# Mutations in an antibody Fv against the RimO TRAM domain

The surface covered by the binder, an antibody Fv, was a stretch of strands and acidic loops on the TRAM domain of ribosomal protein uS12 methylthiotransferase RimO from Pasteurella multocida. All structures were modeled, and every outcome below is a prediction drawn from those models, not a measurement.

Target sequence: QQKVGKVFTVLVDEVDEEGIIARSIADAPEIDGVVYIDNPNRVAVKAGQFIEVKITRADAYDLYASLIN

Starting design: VH: QVQLVQSGGGVVQPRRSLRLSCAASGFTFSSYDMHWVRQAPGKGLEWVAVIWDDGEKKYYADSVKGRFTVSRDNSKNTLYLQMNSLRAEDTSVYYCARLLFDIVGGRIIGFALDTWGQGTLVTVSS VL: QPVLTQPPSASGSPGQRVTISCSGSSSFLRRNEVNWYQQLPGTAPKLLIYSNNKRPSGVPDRFSGSKSGTSASLAISGLQSEDEAVYYCAAVSRTRLGVVVFGGGTKLTVL

Folding the sequences together gives this model.
């Protein structure tokens, strides 16, 4: 909730045509769930890459975000 | 009682426009994402559009992108679909539907279209 | 572009158990929950199963859902004539939150 609108660096776990699945890095310990990321412009991203995302929704564990580009 | 009541359908010629309305009652409309889903005669359900509870995010099916605009007026508890540049293949019953989040222990564990309007027929015919 | 695939038809006799399958990619089905909608002739769809296996209030327990791997399934036990309808599986995309994918629908005939 309070994270909505903020920018985070996240570590990419999976990429496919639908979007990106990521997790938080160590310096964001309050994020202990999954980050679901929309990639409408199909920006090239690989598993293991760090990316910046803007949070659009959240629950107590998981975040929903858009890729910043 | 949660209810979605639709209006605005009819017969229109190709390349013309039509605006559908979906009036909500019995729940806090401004707290829910709303969807449009259509069904061509004798065919299956096709998702059309979503608008988030605050109106800030919208997504469209590729088949309608650039021609249809979803909007909402939270002060009037009403969802709209503006349909421009209509084609014969847009002939369908159009349903509005409410998206419910299934939340357990603070985690969203599912999403469902739990309440549907009665449907509005749009016929695009020369 | 995610796709959910259903058989176009299914049938059973009163009292029997019928299952309706819904197939998709393993990544799509692993990350997203499956819903089922019942559409009786001439009516709007009605939510039948949500979050893979939960029933809304008023849906009899003879309807059940499950999901594994690349497949989800709706089971109807004790089949009744009023179960004759079209059944749709669907999922809401978590990465494109709010985007809905519907299966093609399965027309169930009660013999």
């Amino acid at each position: 909730q309070q994270k909505v609108g903020k920018v985070f660096t996240v570590l990419v776990d999976e990429v496919d045509e639908e979007g990106i699945i990521a997790r938080s890095i160590a310096d964001a310990p309050e994020i202990d769930g999954v980050v679901y990321i929309d990639n409408p412009n199909r920006v090239a991203v690989k598993a293991g890459q760090f990316i910046e995302v803007k949070i659009t929704r959240a629950d107590a564990y998981d975040l929903y975000a858009s890729l910043i580009n | 009682q949660v209810q979605l009541v639709q209006s605005g359908g009819g017969v229109v010629q190709p390349r013309r426009s039509l605006r559908l309305s979906c009036a909500a009652s019995g729940f806090t409309f401004s707290s829910y994402d709303m969807h449009w889903v259509r069904q061509a005669p004798g065919k299956g359900l096709e998702w059309v559009a979503v608008i988030w509870d605050d109106g800030e995010k919208k997504y469209y099916a590729d088949s309608v992108k650039g021609r249809f605009t979803v909007s909402r007026d939270n002060s009037k508890n009403t969802l709209y679909l503006q349909m421009n540049s209509l084609r014969a293949e847009d002939t369908s019953v159009y349903y509005c539907a409410r998206l419910l989040f299934d939340i357990v222990g603070g985690r969203i564990i599912g999403f469902a279209l739990d309440t549907w309007g009665q449907g509005t027929l749009v016929t695009v015919s020369s | 572009q995610p796709v959910l695939t259903q058989p176009p038809s299914a049938s059973g006799s009163p009292g029997q158990r019928v299952t309706i399958s819904c197939s998709g990619s393993s990544s799509f089905l692993r990350r997203n929950e499956v819903n089922w909608y019942q559409q009786l002739p001439g009516t709007a769809p009605k939510l039948l199963i949500y979050s893979n296996n939960k029933r809304p209030s008023g849906v009899p327990d003879r309807f059940s859902g499950s999901k594994s791997g690349t497949s989800a399934s709706l089971a109807i036990s004790g089949l009744q004539s009023e179960d004759e309808a079209v059944y749709y599986c669907a999922a809401v995309s978590r990465t494109r939150l709010g985007v809905v994918v519907f299966g093609g629908g399965t027309k169930l005939t009660v013999l």

Binder residues carry a VH or VL prefix, and unprefixed residues belong to the target. Numbering is sequential along each chain.

Initially, VL faced the acidic stretch from Glu14 to Glu18 and the strand from Tyr36 to Asp38, while VH surrounded Arg57 and followed the loop from Asp59 to Tyr61. Both chains touched Tyr64. Each trial was built on and compared with the current lead, at first the starting design.

## The acidic loop and adjoining strands

Trial 1, VH Lys57Leu + VH Gly106Thr + VL Thr95Tyr, was predicted to be deleterious. VH Leu57 gave up the lysine's hydrogen bond to Ser66, while VH Thr106 kept the backbone bond to Ala60. In CDR-L3, VL Tyr95 spread across more of the target and bonded to Asp16, but lost the threonine's bonds to the Glu18 and Asp38 backbones. The effects could not be separated.

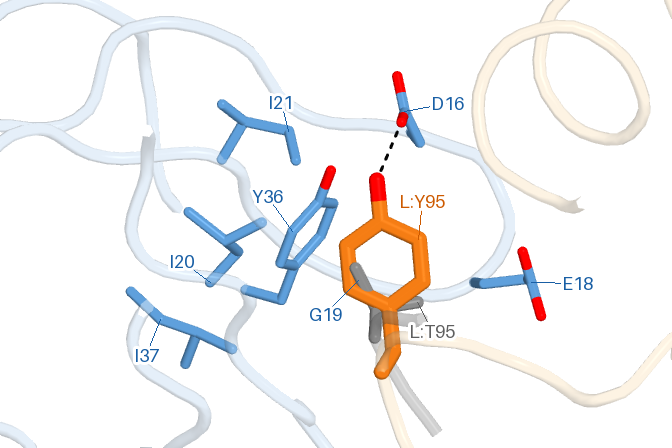
VL Thr95Tyr near Asp16, Glu18 and Tyr36, with the old side chain gray, the new one orange and target residues blue. Here and below, any dashes link polar atoms that lie close in one sampled model; the text follows the consensus of the predictions, so the two can differ.

In trial 2, VL Thr95Arg alone gave a large predicted loss. The complex could not be modeled with confidence, so no contacts were available to explain it.

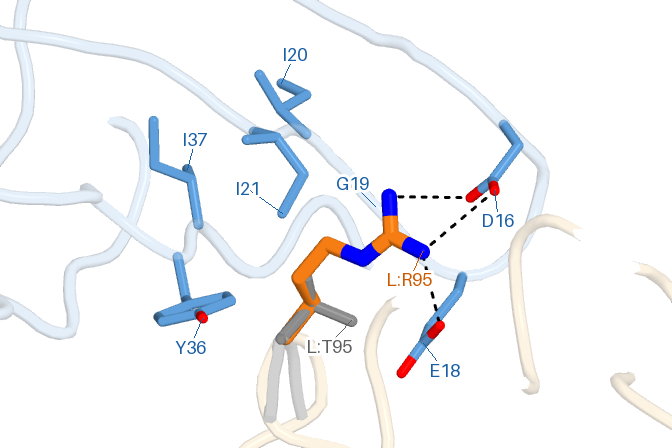
VL Thr95Arg with Asp16, Glu18, Ile21 and Tyr36.

With VH Ile103Thr + VH Gly105Gln + VL Arg31Tyr in trial 3, predicted binding was stronger, and the variant became the current lead. In CDR-L1, VL Arg31 had formed salt bridges with Glu14, Asp16 and Glu18. The tyrosine instead hydrogen-bonded to Glu14 and lay against Ile21 and Tyr36, a hydrophobic patch that may suit a ring. The VH positions, both in CDR-H3, made little or no contact before or after, although their contribution could not be excluded.

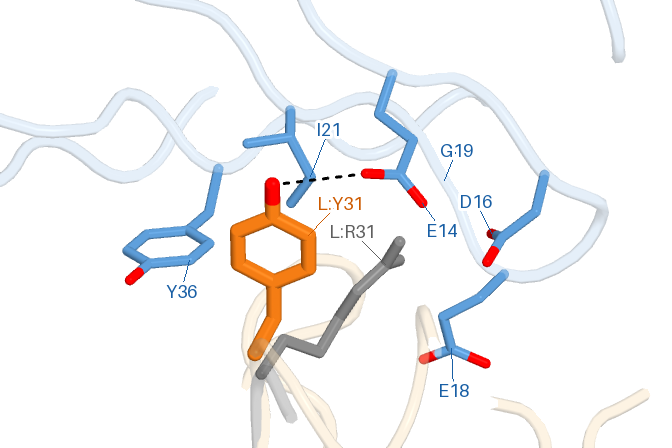
VL Arg31Tyr with Glu14, Asp16, Glu18, Ile21 and Tyr36.

Trial 4 applied VL Thr95Arg to this new background, where it was predicted to be beneficial and was carried forward. The arginine kept the backbone bond to Asp38, extended the packing to Glu18, Ile20, Ile21 and Ile37, and formed a salt bridge with Asp16. The contrast with trial 2 must have come from the trial 3 mutations. Plausibly, VL Arg31 had occupied the same acidic site, and its removal relieved crowding and charge repulsion.

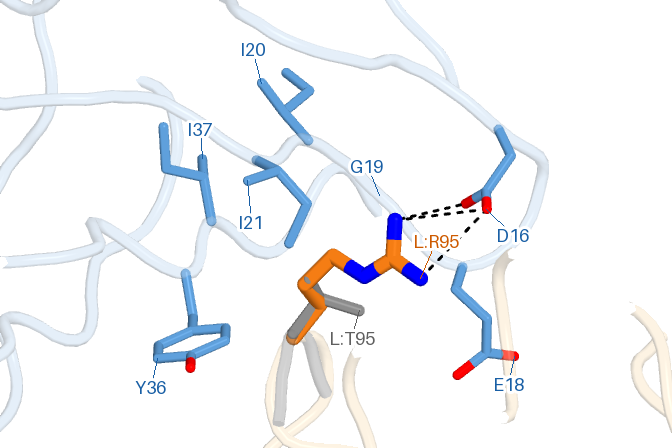
VL Thr95Arg beside Asp16, Gly19, Ile20, Ile21 and Ile37.

VL Arg95Tyr, in trial 5, made predicted binding much weaker. The ring covered similar ground, but offered Asp16 only a neutral hydrogen bond and lost the backbone bond to Asp38. VH Phe111 and VL Arg94 also stopped packing against Tyr64, suggesting that the rigid ring disturbed the surrounding fit.

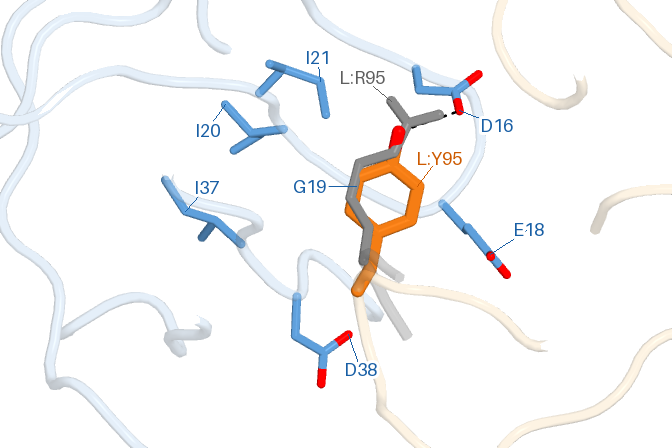
VL Arg95Tyr with Asp16, Glu18, Ile21 and Asp38.

## The Arg57 region and CDR-L3

Trial 6 combined VH Asp33Ser + VH Gly106Thr + VL Arg30Lys, for a predicted loss. VH Thr106 still bonded to Ala60, and VL Lys30 preserved the salt bridge with Glu14. The clearest change was in CDR-H1, where neutral VH Ser33 only grazed Arg57. Losing the aspartate's salt bridge there was a plausible but untested cause.

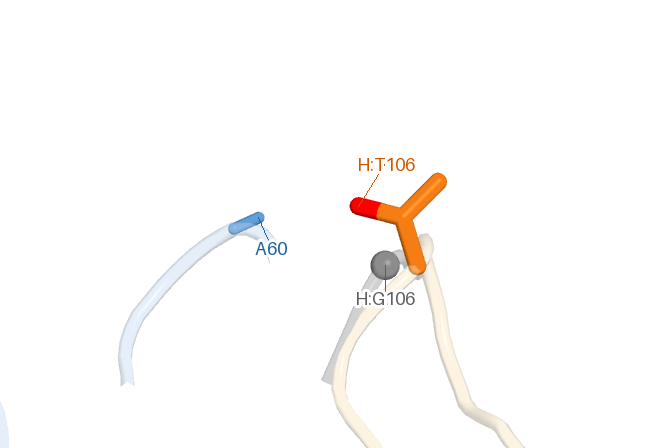
VH Gly106Thr next to Ala60.

VH Tyr59His + VL Ser93Arg + VL Leu97Ser was predicted to be strongly deleterious in trial 7. No reliable binding arrangement emerged. In the current lead, VL Ser93 hydrogen-bonded to Glu18, VL Leu97 rested on Arg57 and Tyr64, and VH Tyr59 had no persistent partner. Lost hydrophobic packing or crowding near Glu18 may have contributed.

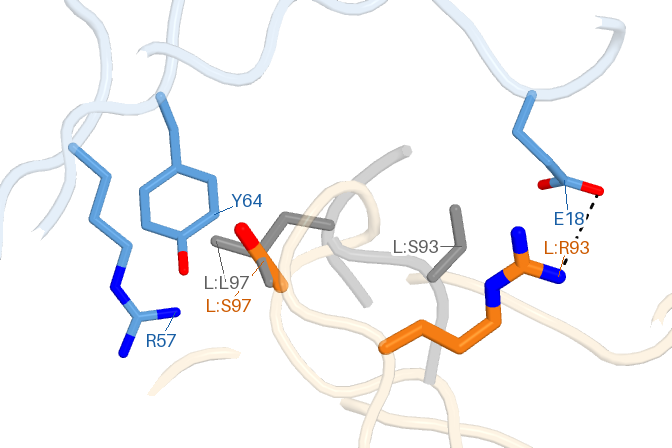
VL Leu97Ser and VL Ser93Arg with Glu18, Arg57 and Tyr64.

In trial 8, VH Phe101Tyr + VL Arg95Tyr produced a large predicted loss. VH Tyr101 exchanged packing on Arg57 for a hydrogen bond to it. VL Tyr95 again lacked the Asp16 salt bridge and the Asp38 backbone bond. Because that mutation had sufficed for a large predicted loss in trial 5, little could be inferred about VH Tyr101.

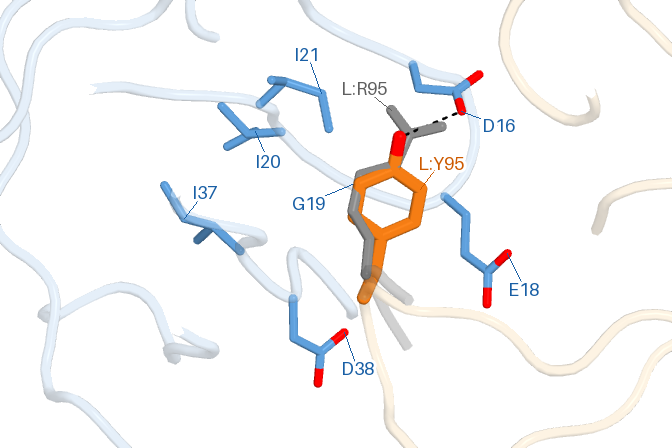
VL Arg95Tyr among Asp16, Glu18, Ile20, Ile37 and Asp38.

Trial 9, VH Ser31Asp + VL Arg95Val + VL Arg96Pro, left predicted binding far weaker. The Fv could not be placed with confidence. VH Ser31 had made no lasting contact, but the VL arginines had paired with Asp16 and Glu18, respectively. Removing both charges probably mattered, and proline may also have distorted the loop.

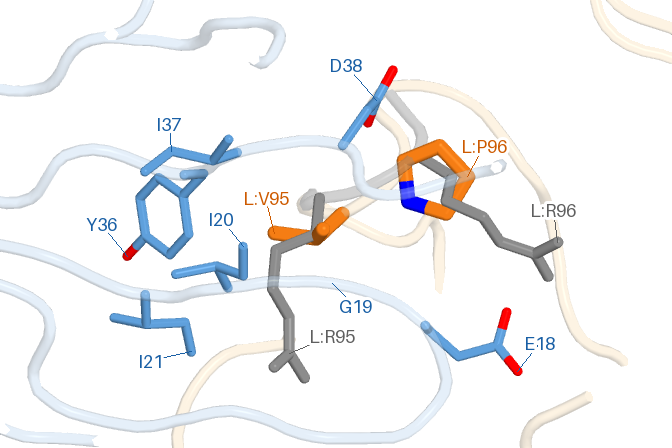
VL Arg95Val and VL Arg96Pro with Glu18, Tyr36, Ile37 and Asp38.

For trial 10, VH Gly106Leu + VL Ser93Asp + VL Arg95Tyr, the prediction was a large loss. The mode of binding was again uncertain. Besides removing the Asp16 salt bridge, these mutations put a negative charge where VL Ser93 had bonded to Glu18 and added bulk near Ala60. Any of these could have interfered.

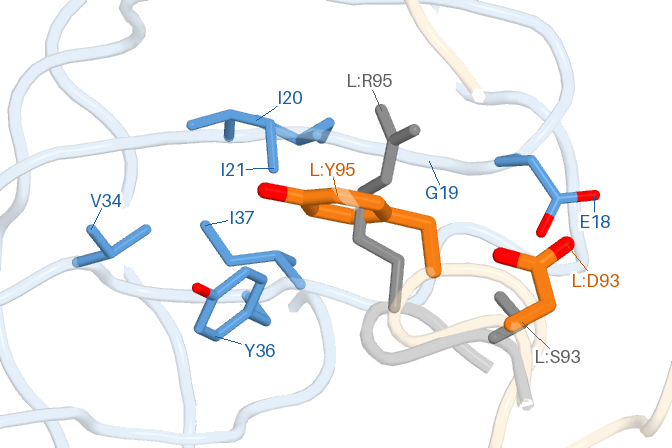
VL Arg95Tyr and VL Ser93Asp, overlaid on the earlier design's pose, with Glu18, Ile21, Val34 and Tyr36.

## CDR-L1 and the Asp16 site

Trial 11 introduced VL Ser27Asn + VL Val100Thr, a predicted gain that became the current lead. VL Asn27 lost the serine's hydrogen bond to Asp16, and VL position 100 had no stable target contact in either form, so direct contacts did not explain the result. Nearby, VL Arg95 gained a salt bridge with Glu18 and a bond to the Gly19 backbone, while VL Arg96 released Glu18 and VL Tyr31 left Tyr36. The benefit may have come from this rearrangement.

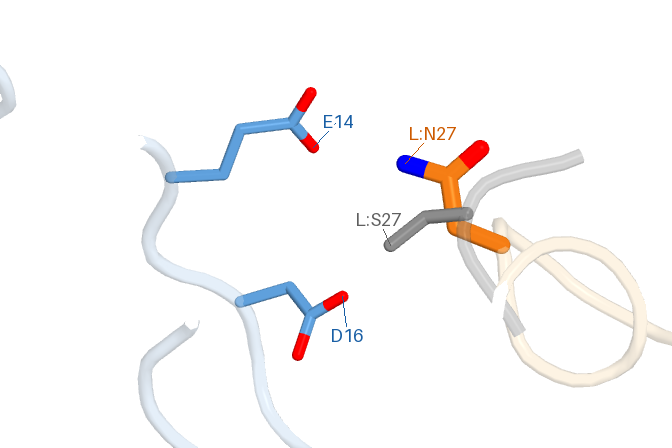
VL Ser27Asn with Glu14 and Asp16.

In trial 12, VH Trp52His + VH Ile108Leu + VL Arg95Tyr was predicted to be highly deleterious. The smaller VH His52 in CDR-H2 kept Arg57 but lost Thr56, whereas VH Leu108 held Asp59 and also reached Tyr64. VL Tyr95 forfeited the salt bridges with Asp16 and Glu18 and the bonds to the Gly19 and Asp38 backbones, probably the main cost.

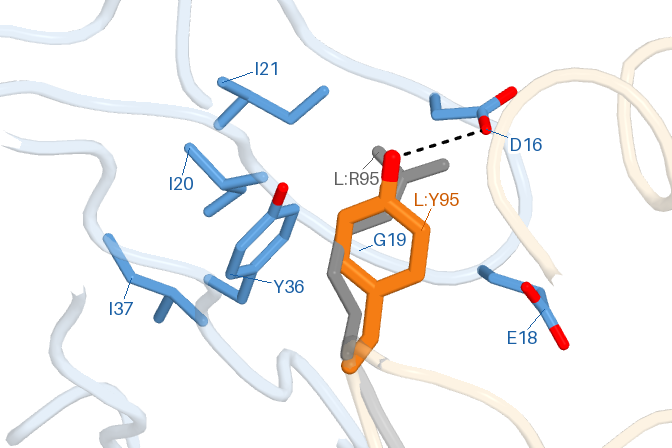
VL Arg95Tyr with Asp16, Glu18, Gly19 and Tyr36.

Trial 13 made VL Arg95Tyr on its own, and predicted binding was much weaker. The same salt bridges and backbone bonds disappeared, as did VH Phe111 packing on Tyr64. New peripheral contacts, VL Pro2 with Glu18 and VL Ser26 with Glu17, did not compensate. Filling this site was evidently no substitute for matching its charge and backbone.

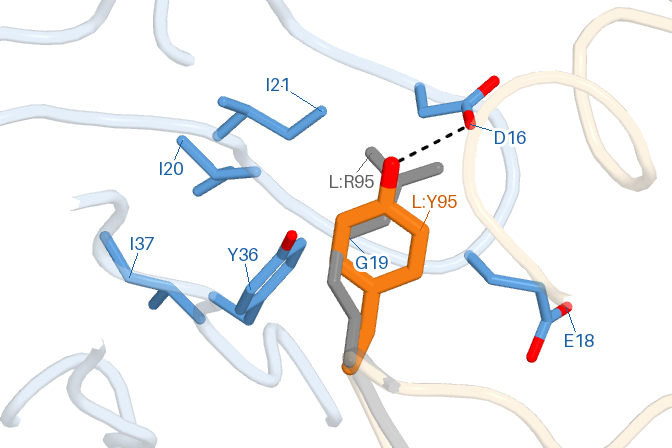
VL Arg95Tyr alongside Asp16, Glu18, Ile20, Ile21 and Tyr36.

A large predicted loss followed VL Asn27Lys + VL Phe28Lys + VL Tyr31Ala in trial 14. VL Lys27 lay against Asp16 and VL Lys28 formed a salt bridge with Glu18, but VL Ala31 lost Glu14 and scarcely reached Ile21. VL Arg95 also lost its bond to Gly19, and packing on Tyr64 diminished. Added positive charge apparently could not make up for the poorer fit.

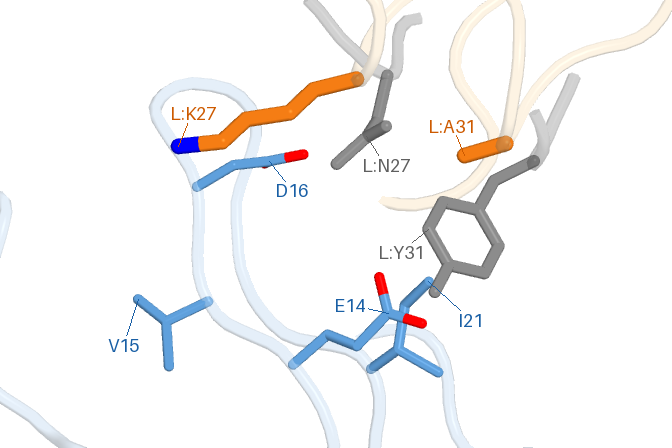
VL Tyr31Ala and VL Asn27Lys with Glu14, Val15, Asp16 and Ile21.

## The VH loops around Arg57 and Ala60

Trial 15, VH Trp52Asp + VH Phe101Trp + VH Gln105Phe, was predicted to be strongly deleterious. VH Trp101 still packed against Arg57, and VH position 105 still only brushed Tyr61. VH Asp52, however, lost the tryptophan's packing on Thr56 and Arg57 without forming a salt bridge, and the one from VH Asp53 to Arg57 vanished. The ring may have helped position Arg57 for its acidic partners.

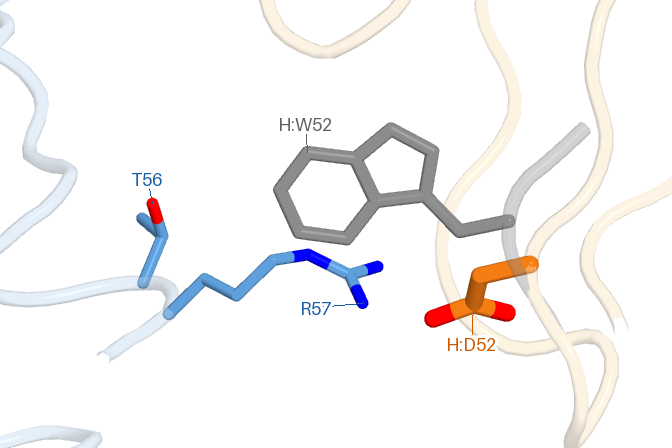
VH Trp52Asp with Thr56 and Arg57.

With VH Gly106Ser in trial 16, predicted binding fell sharply. The backbone hydrogen bond to Ala60 was lost, and the serine found no stable partner. Glycine may favor the CDR-H3 conformation that meets this loop. Threonine had kept the bond in trials 1 and 6, however, so side-chain size alone was not the explanation.

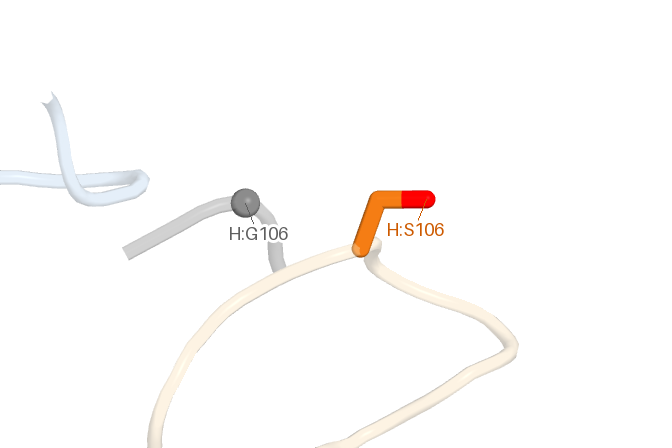
VH Gly106Ser, with the old binder overlaid on the new pose and no target residue close enough to be drawn.

## The interface as a whole

The best design was the lead from trial 11, carrying VH Ile103Thr + VH Gly105Gln + VL Ser27Asn + VL Arg31Tyr + VL Thr95Arg + VL Val100Thr. Its interface was modeled with confidence, and its predicted binding was much stronger than that of the starting design.

Final design: VH: QVQLVQSGGGVVQPRRSLRLSCAASGFTFSSYDMHWVRQAPGKGLEWVAVIWDDGEKKYYADSVKGRFTVSRDNSKNTLYLQMNSLRAEDTSVYYCARLLFDTVQGRIIGFALDTWGQGTLVTVSS VL: QPVLTQPPSASGSPGQRVTISCSGSSNFLRYNEVNWYQQLPGTAPKLLIYSNNKRPSGVPDRFSGSKSGTSASLAISGLQSEDEAVYYCAAVSRRRLGVTVFGGGTKLTVL

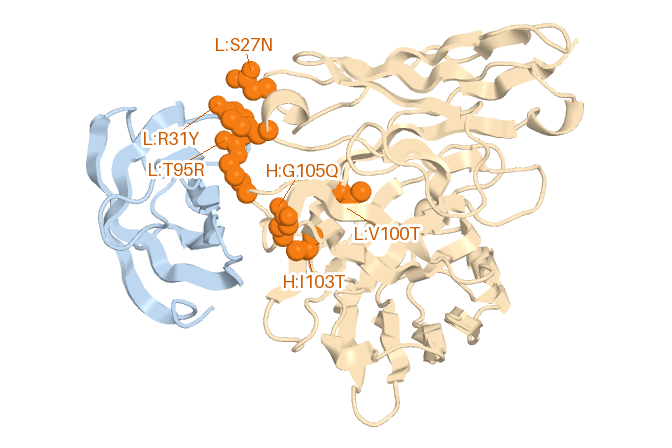
The final complex, with the target pale blue, the binder pale orange and side chains that differ from the start as orange spheres.

Against the acidic loop, the predictions favored a long, positive side chain, VL Arg95, that paired with Asp16 and Glu18 while packing along Ile20, Ile21 and Ile37. Its benefit appeared in a background with neutral, aromatic VL Tyr31 against Glu14 and Ile21. At Arg57, the favored designs combined acids, VH Asp33 and VH Asp53, with hydrophobic cover from VH Trp52, VH Phe101 and VL Leu97. They also kept VH Gly106 bonded to the Ala60 backbone, and VH Phe111 and VL Arg94 against Tyr64.

The predictions argued most directly against replacing VL Arg95 with tyrosine or VH Gly106 with serine. Less directly, they disfavored arginines at both VL 31 and VL 95, small side chains at VL 31 or VH 52, and removal of the acid at VH 33.